The target is a bacterial protein containing a HicB-like antitoxin domain, modelled with this sequence: MRYAVVIEKAGKGYSGYVPDLPGCVAAGASVEAVKARLAEAIPFHLDGMGKDEAVPVPESVVGWVEI

The starting design is a 90-residue helical minibinder: SRAFERELNMVENSMFFLVKVEGVDGAIELYEGPAQKARSEATRRFYEGLVEILKEYKAAGETEEAREKAREKLRELLKQYQEDLEKEAN

A model of the two together, with the target as the first chain:
């Protein structure tokens, strides 16, 4: 299962969040560092669901439009 | 609803995990990123709300009472966020 992440430049580093998981964020010095930190944060965010529950279904998609 | 309470628990869990590992000021700083840069107004308002909740939590002394108030504010913020997302309807 894959969650879309949004990573944006913030100062000298990067900030990231997970659109389908409100409040799940991370920061780091590089895009890869933020991705790694989000990968660690996602399971911890999901722990708030309680056991025996289905995880939130990823509903975010990424697309490109030619101009 | 039961799904709403689960989502509220997840948001609170993430917020206070960040407070534990980064401190309250670090958590605020992390939330300010999306609050300033997210493309969706609903998302910016949500993360702005998280920043404000943590500022109030800090100002109240980071007590258990302040944490309980933060959860109640999170509840209202999450309700508003879900309504805002529905209005944006992609």
């Amino acid at each position: 299962m894959r969650y879309a992440v949004v990573i944006e430049k913030a100062g000298k580093g990067y900030s990231g969040y997970v659109p389908d998981l409100p409040g799940c964020v991370a920061a780091g010095a590089s895009v890869e560092a933020v991705k790694a930190r989000l990968a660690e944060a996602i399971p911890f965010h999901l722990d708030g669901m309680g056991k025996d529950e289905a995880v939130p279904v990823p509903e975010s998609v990424v697309g490109w439009v030619e101009i | 609803s039961r799904a709403f309470e689960r989502e509220l628990n997840m948001v609170e869990n993430s917020m206070f995990f960040l407070v534990k590992v980064e401190g309250v000021d670090g958590a605020i700083e992390l939330y300010e990123g999306p609050a300033q840069k997210a493309r969706s107004e609903a998302t910016r308002r949500f993360y702005e709300g998280l920043v404000e909740i943590l500022k109030e939590y800090k100002a109240a002394g980071e007590t258990e009472e302040a944490r309980e108030k933060a959860r109640e504010k999170l509840r209202e913020l999450l309700k508003q966020y879900q309504e805002d997302l529905e209005k944006e309807a992609n």

The site spans a helical stretch of the target around Phe44 and His45, strands carrying Glu8, Ser15, Tyr17 and Val25, and loops around Pro22 and Met49. All structures and binding outcomes here are computed predictions, and none has been checked by experiment. Substitutions always refer to the binder, and each mutant is compared with the baseline, the best design so far. The first baseline is the starting design, which cannot be placed confidently on the target.

## Mutant 1

What does p.Asn13Ile + p.Gly33Thr, in helices 1 and 2, do?

Predicted binding is weaker, so the baseline stays. Neither design has a reliable pose, so contacts cannot explain the difference.

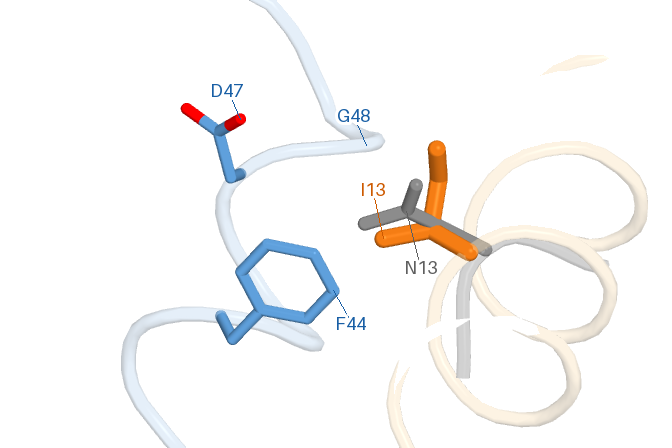
Close-up of p.Asn13Ile, with the old side chain gray, the new one orange, and target Phe44, Asp47 and Gly48 blue. Here and below, any dashes link polar atoms that lie close in one sampled model; the description keeps to bonds found in a majority of the models.

## Mutant 2

How does p.Arg6Ser + p.Lys37Arg fare?

It is expected to enhance affinity greatly and becomes the baseline. A confident pose emerges: Ser6 in helix 1 hydrogen-bonds to target Glu53, while Arg37 in helix 2 lies against target Glu8, forms a salt bridge with it and hydrogen-bonds to target Ser15. Arginine's broad, charged tip suits two partners, though either substitution could drive the gain.

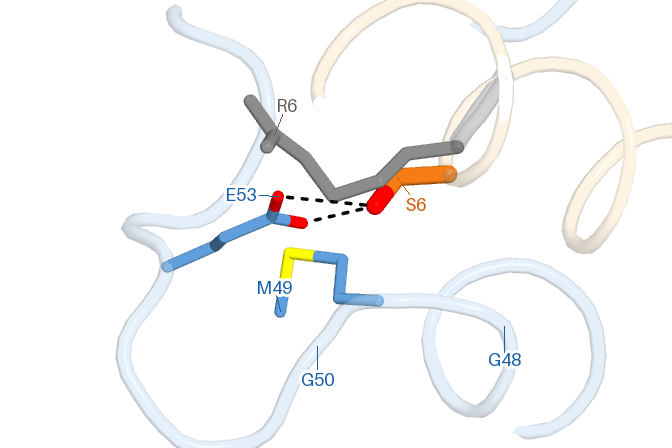
The p.Arg6Ser substitution beside target Met49, Gly50 and Glu53.

## Mutant 3

What follows from p.Phe17His + p.Tyr31Lys?

By the model, this mutant is far less likely to bind, and its placement is uncertain. In the baseline, Phe17 rests on target Ala41 and Phe44, while Tyr31 covers target Gly23 and Val25 and hydrogen-bonds to the glycine's backbone. More polar replacements probably suit these nonpolar patches poorly.

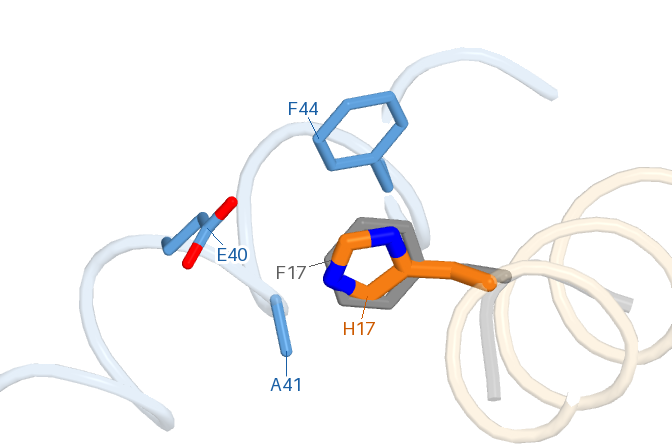
The p.Phe17His substitution with target Glu40, Ala41 and Phe44.

## Mutant 4

Does p.Glu7Gln + p.Ser14Ala, both in helix 1, help or hurt?

It is predicted to diminish binding sharply, leaving no dependable pose. Binder Glu7 only grazes target Pro22, whereas Ser14 hydrogen-bonds to target His45. Losing that hydroxyl is a plausible cause, but it is not tested alone.

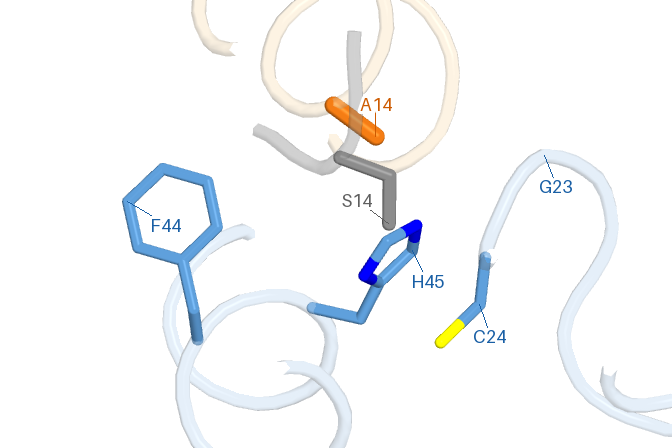
The p.Ser14Ala substitution near target Cys24 and His45.

## Mutant 5

What about p.Met10Asn + p.Ser14Ala?

Predicted binding is much weaker, and the pose is again unresolved. Binder Met10 normally nestles among target His45, Leu46, Gly48, Met49 and Pro56. Short, polar asparagine probably fills that space poorly, and the Ser14 hydroxyl is also gone.

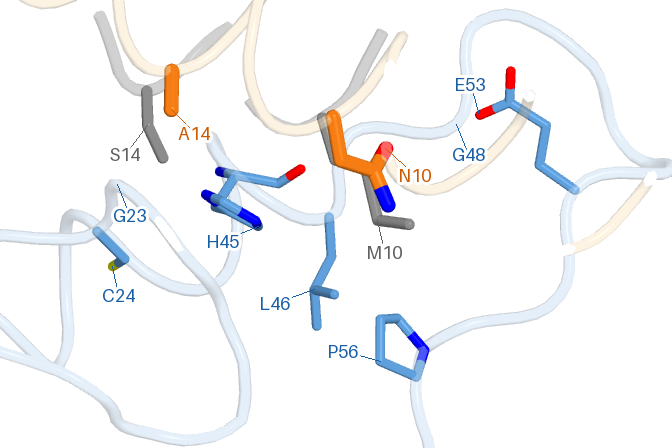
The pair p.Met10Asn + p.Ser14Ala among target Cys24, His45, Leu46 and Pro56.

## Mutant 6

What does p.Met10Gln do alone?

It is expected to reduce affinity. Binder Gln10 keeps the hydrogen bond from its backbone to target His45 but loses contact with target Leu46 and Pro56. An amide seems a poorer match than methionine for those nonpolar residues, even though binder Ser14 gains packing against target His45.

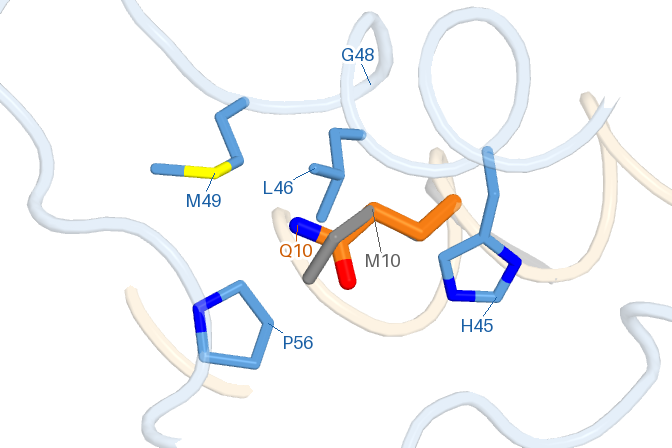
The p.Met10Gln substitution facing target His45, Leu46 and Pro56.

## Mutant 7

How does p.Glu7Ile + p.Asn13Arg compare?

Modelled binding is far weaker, with no trustworthy pose. Binder Asn13 hydrogen-bonds to the backbone of target Phe44, and arginine may be too long to do so. The effect of Ile7 cannot be separated out.

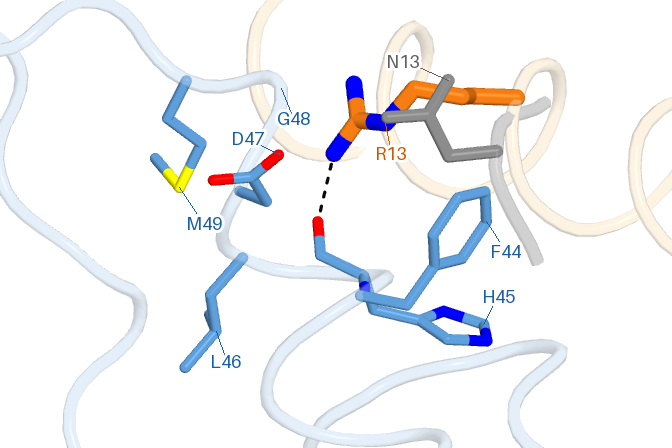
The p.Asn13Arg substitution alongside target Phe44, Asp47 and Gly48.

## Mutant 8

What is the effect of p.Ser6Asn + p.Asn9Glu?

The model rates it less likely to bind. The contacts offer little explanation: Asn6 keeps the hydrogen bond to target Glu53 and adds contact with target Met49, while Glu9 touches target Gly48 as Asn9 does.

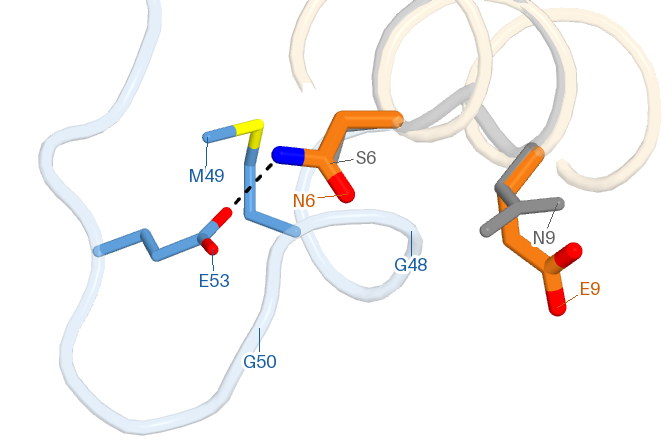
The pair p.Ser6Asn + p.Asn9Glu near target Gly48, Met49 and Glu53.

## Mutant 9

What happens with p.Pro34Ile in helix 2?

It is predicted to boost binding and joins the baseline. Proline only brushes target Val25, whereas isoleucine presses against both Val25 and target Tyr17, apparently covering this hydrophobic strand surface better. Binder Leu30 also gains contact with target Ser15 and Val25, and binder Ser14 with target Cys24.

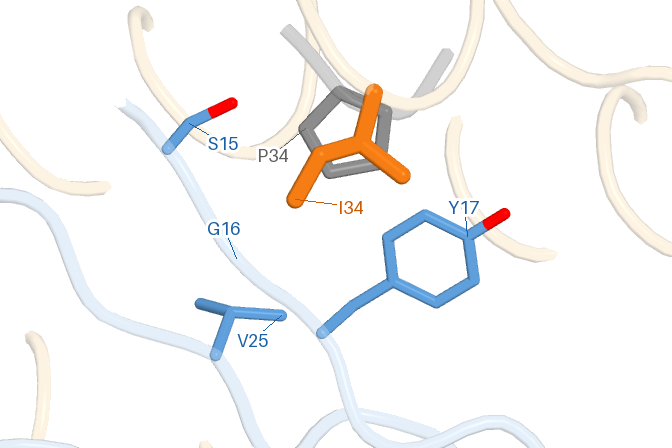
The p.Pro34Ile substitution beside target Tyr17 and Val25.

## Mutant 10

Where does p.Ile34Pro + p.Arg37Lys lead?

Predicted binding is much weaker. The packing gained with Ile34 disappears, and Lys37 keeps the salt bridge to target Glu8 but neither packs against it nor bonds to target Ser15. The drop exceeds the earlier gain from Ile34, suggesting that arginine supplies more than charge.

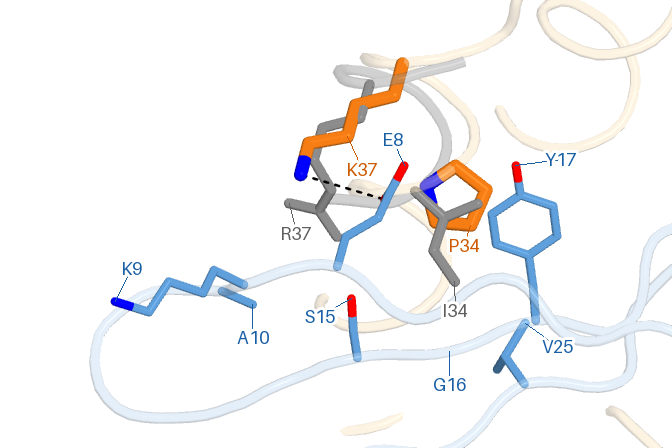
The pair p.Ile34Pro + p.Arg37Lys with target Glu8, Ser15, Tyr17 and Val25.

## Mutant 11

How does p.Met10Thr + p.Tyr47Phe perform?

Affinity is expected to fall. Thr10 adds a hydrogen bond to target His45 but misses target Leu46 and Pro56. In helix 3, Phe47 lacks tyrosine's hydroxyl and loses its bond to the target Gly23 backbone. Binder Ser6 and Tyr31 also lose bonds to the target backbone, so the cost may be shared.

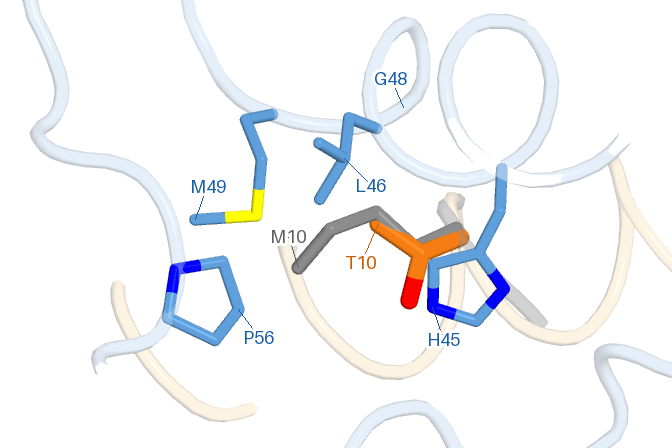
The p.Met10Thr substitution among target His45, Leu46 and Pro56.

## Mutant 12

What does p.Ile34Glu change?

It is predicted to diminish binding. Glu34 still contacts target Tyr17 and Val25 and adds a hydrogen bond to target Ser15, but it sits close to target Glu8. Repulsion between the two acids probably outweighs the gains, which include a salt bridge from binder Arg39 to target Glu8.

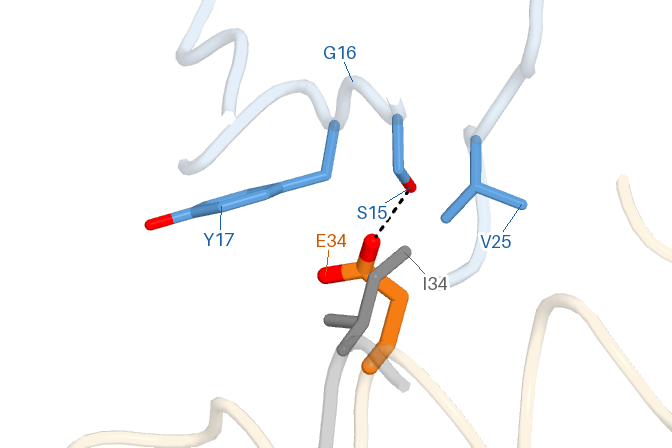
The p.Ile34Glu substitution near target Ser15, Tyr17 and Val25.

## Mutant 13

What comes of p.Glu7Tyr + p.Arg37His?

Binding becomes far less likely, by the model. Tyr7 merely skims target Pro56. His37, shorter than arginine and mostly neutral, scarcely reaches target Glu8 and loses both the salt bridge and the bond to target Ser15, a likely contributor to the drop.

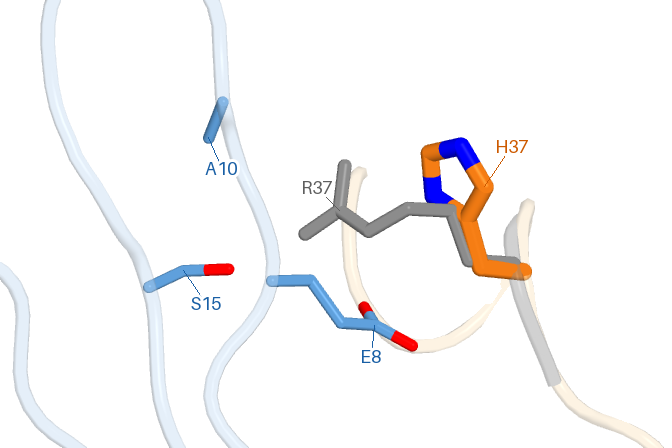
The p.Arg37His substitution facing target Glu8 and Ser15.

## Mutant 14

Does p.Ser6Arg + p.Tyr31Arg help or hurt?

It is expected to reduce affinity greatly. Arg6 forms a salt bridge with target Glu53 but gives up serine's hydrogen bond to the target Gly50 backbone. Arg31 still bonds to target Gly23 but loses the ring's packing there and on target Val25. The new charge pair apparently cannot compensate.

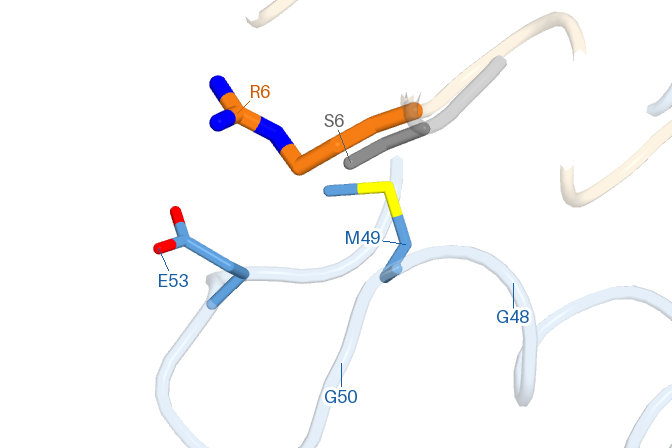
The p.Ser6Arg substitution with target Met49, Gly50 and Glu53.

## Mutant 15

How does p.Met10Phe + p.Arg37Lys turn out?

Predicted binding weakens sharply. Phe10 keeps most of methionine's packing but loses the backbone hydrogen bond to target His45. Binder Ser6, Asn9 and Asn13 lose contacts too, as though the ring displaces helix 1. Meanwhile, Lys37 trades the salt bridge and the bond to target Ser15 for a bond to the target Lys9 backbone.

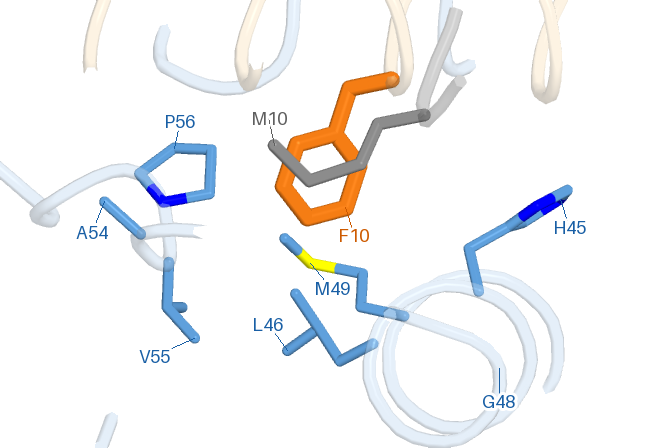
The p.Met10Phe substitution among target His45, Met49 and Pro56.

## Mutant 16

What results from p.Asn13Phe + p.Phe46Ser?

The model finds binding much less likely and gives no firm placement. Phe13 has no amide to offer the target Phe44 backbone, and Ser46 in helix 3 lacks the ring that rests on target Pro22. Either loss could matter.

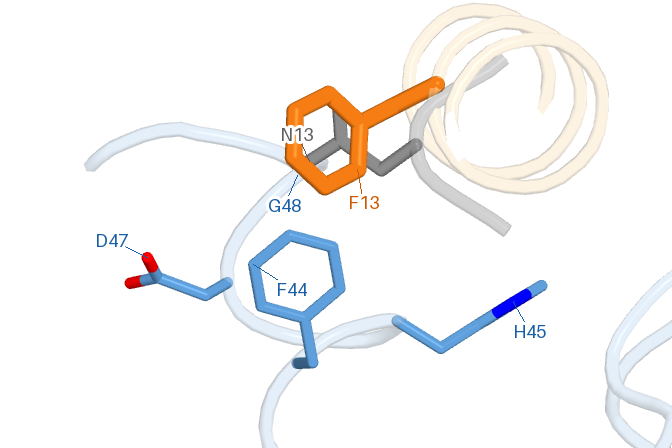
The p.Asn13Phe substitution beside target Phe44, His45 and Asp47.

## Mutant 17

What does p.Leu30Ile + p.Thr43Asp do?

Predicted binding is stronger, and both substitutions enter the baseline. The contacts do not show why. Ile30 in helix 2 keeps target Val25 and Ala27 but loses target Ser15 and Ala26, while position 43 in helix 3 has no lasting target contact before or after.

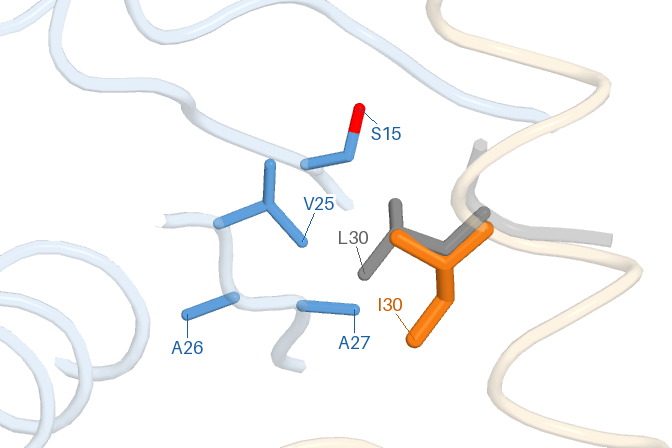
The p.Leu30Ile substitution near target Ser15, Val25 and Ala27.

## Mutant 18

How does p.Ser6Ala + p.Met10Thr fare?

Predicted binding is essentially unchanged, so the baseline stays. Ala6 exchanges serine's hydrogen bonds for packing against target Met49 and Glu53. Thr10 again loses target Leu46 and Pro56 while adding a bond to target His45. These trades may roughly cancel.

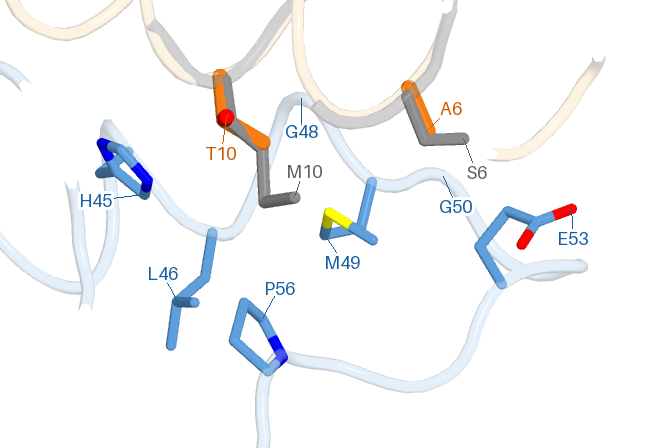
The pair p.Ser6Ala + p.Met10Thr with target His45, Met49 and Glu53.

## What the target wants

The best design overall carries p.Arg6Ser + p.Leu30Ile + p.Pro34Ile + p.Lys37Arg + p.Thr43Asp. It has a confident modelled interface and far stronger predicted binding than the start.

Its sequence is: SRAFESELNMVENSMFFLVKVEGVDGAIEIYEGIAQRARSEADRRFYEGLVEILKEYKAAGETEEAREKAREKLRELLKQYQEDLEKEAN

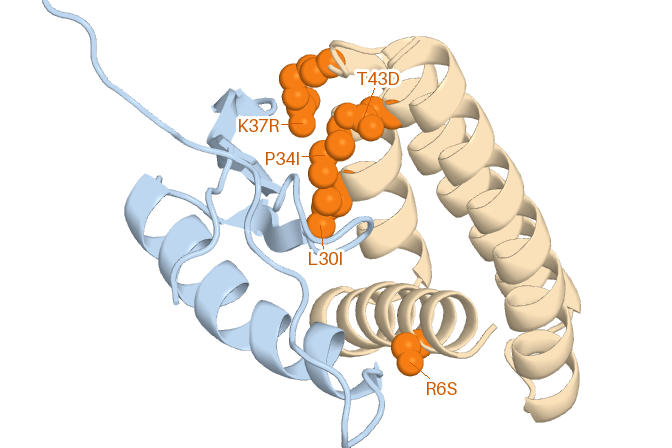
The final complex, with the target pale blue, the binder pale orange and the substituted side chains as orange spheres.

On binder helix 1, the predictions favor a small residue at position 6 and flexible, nonpolar Met10 beside target His45, Leu46 and Pro56, although threonine is tolerated together with Ala6. They also support keeping compact hydrogen-bonding residues at 13 and 14 and a hydrophobic ring at 17, though these are only changed in pairs.

On helix 2, they favor hydrophobic Ile34 over target Tyr17 and Val25, and Arg37 reaching target Glu8 and Ser15. Ile30 is favored together with Asp43 of helix 3, for unclear reasons. The aromatic binder residues Tyr31, Phe46, Tyr47 and Tyr81 cover target Pro22, Gly23 and Val25.

The predictions argue against an acid at binder position 34 and glutamine at 10. With less certainty about individual causes, they also disfavor bulky residues at 6 or 13, a ring at 10, lysine or histidine at 37, and polar replacements for the interface's aromatic rings.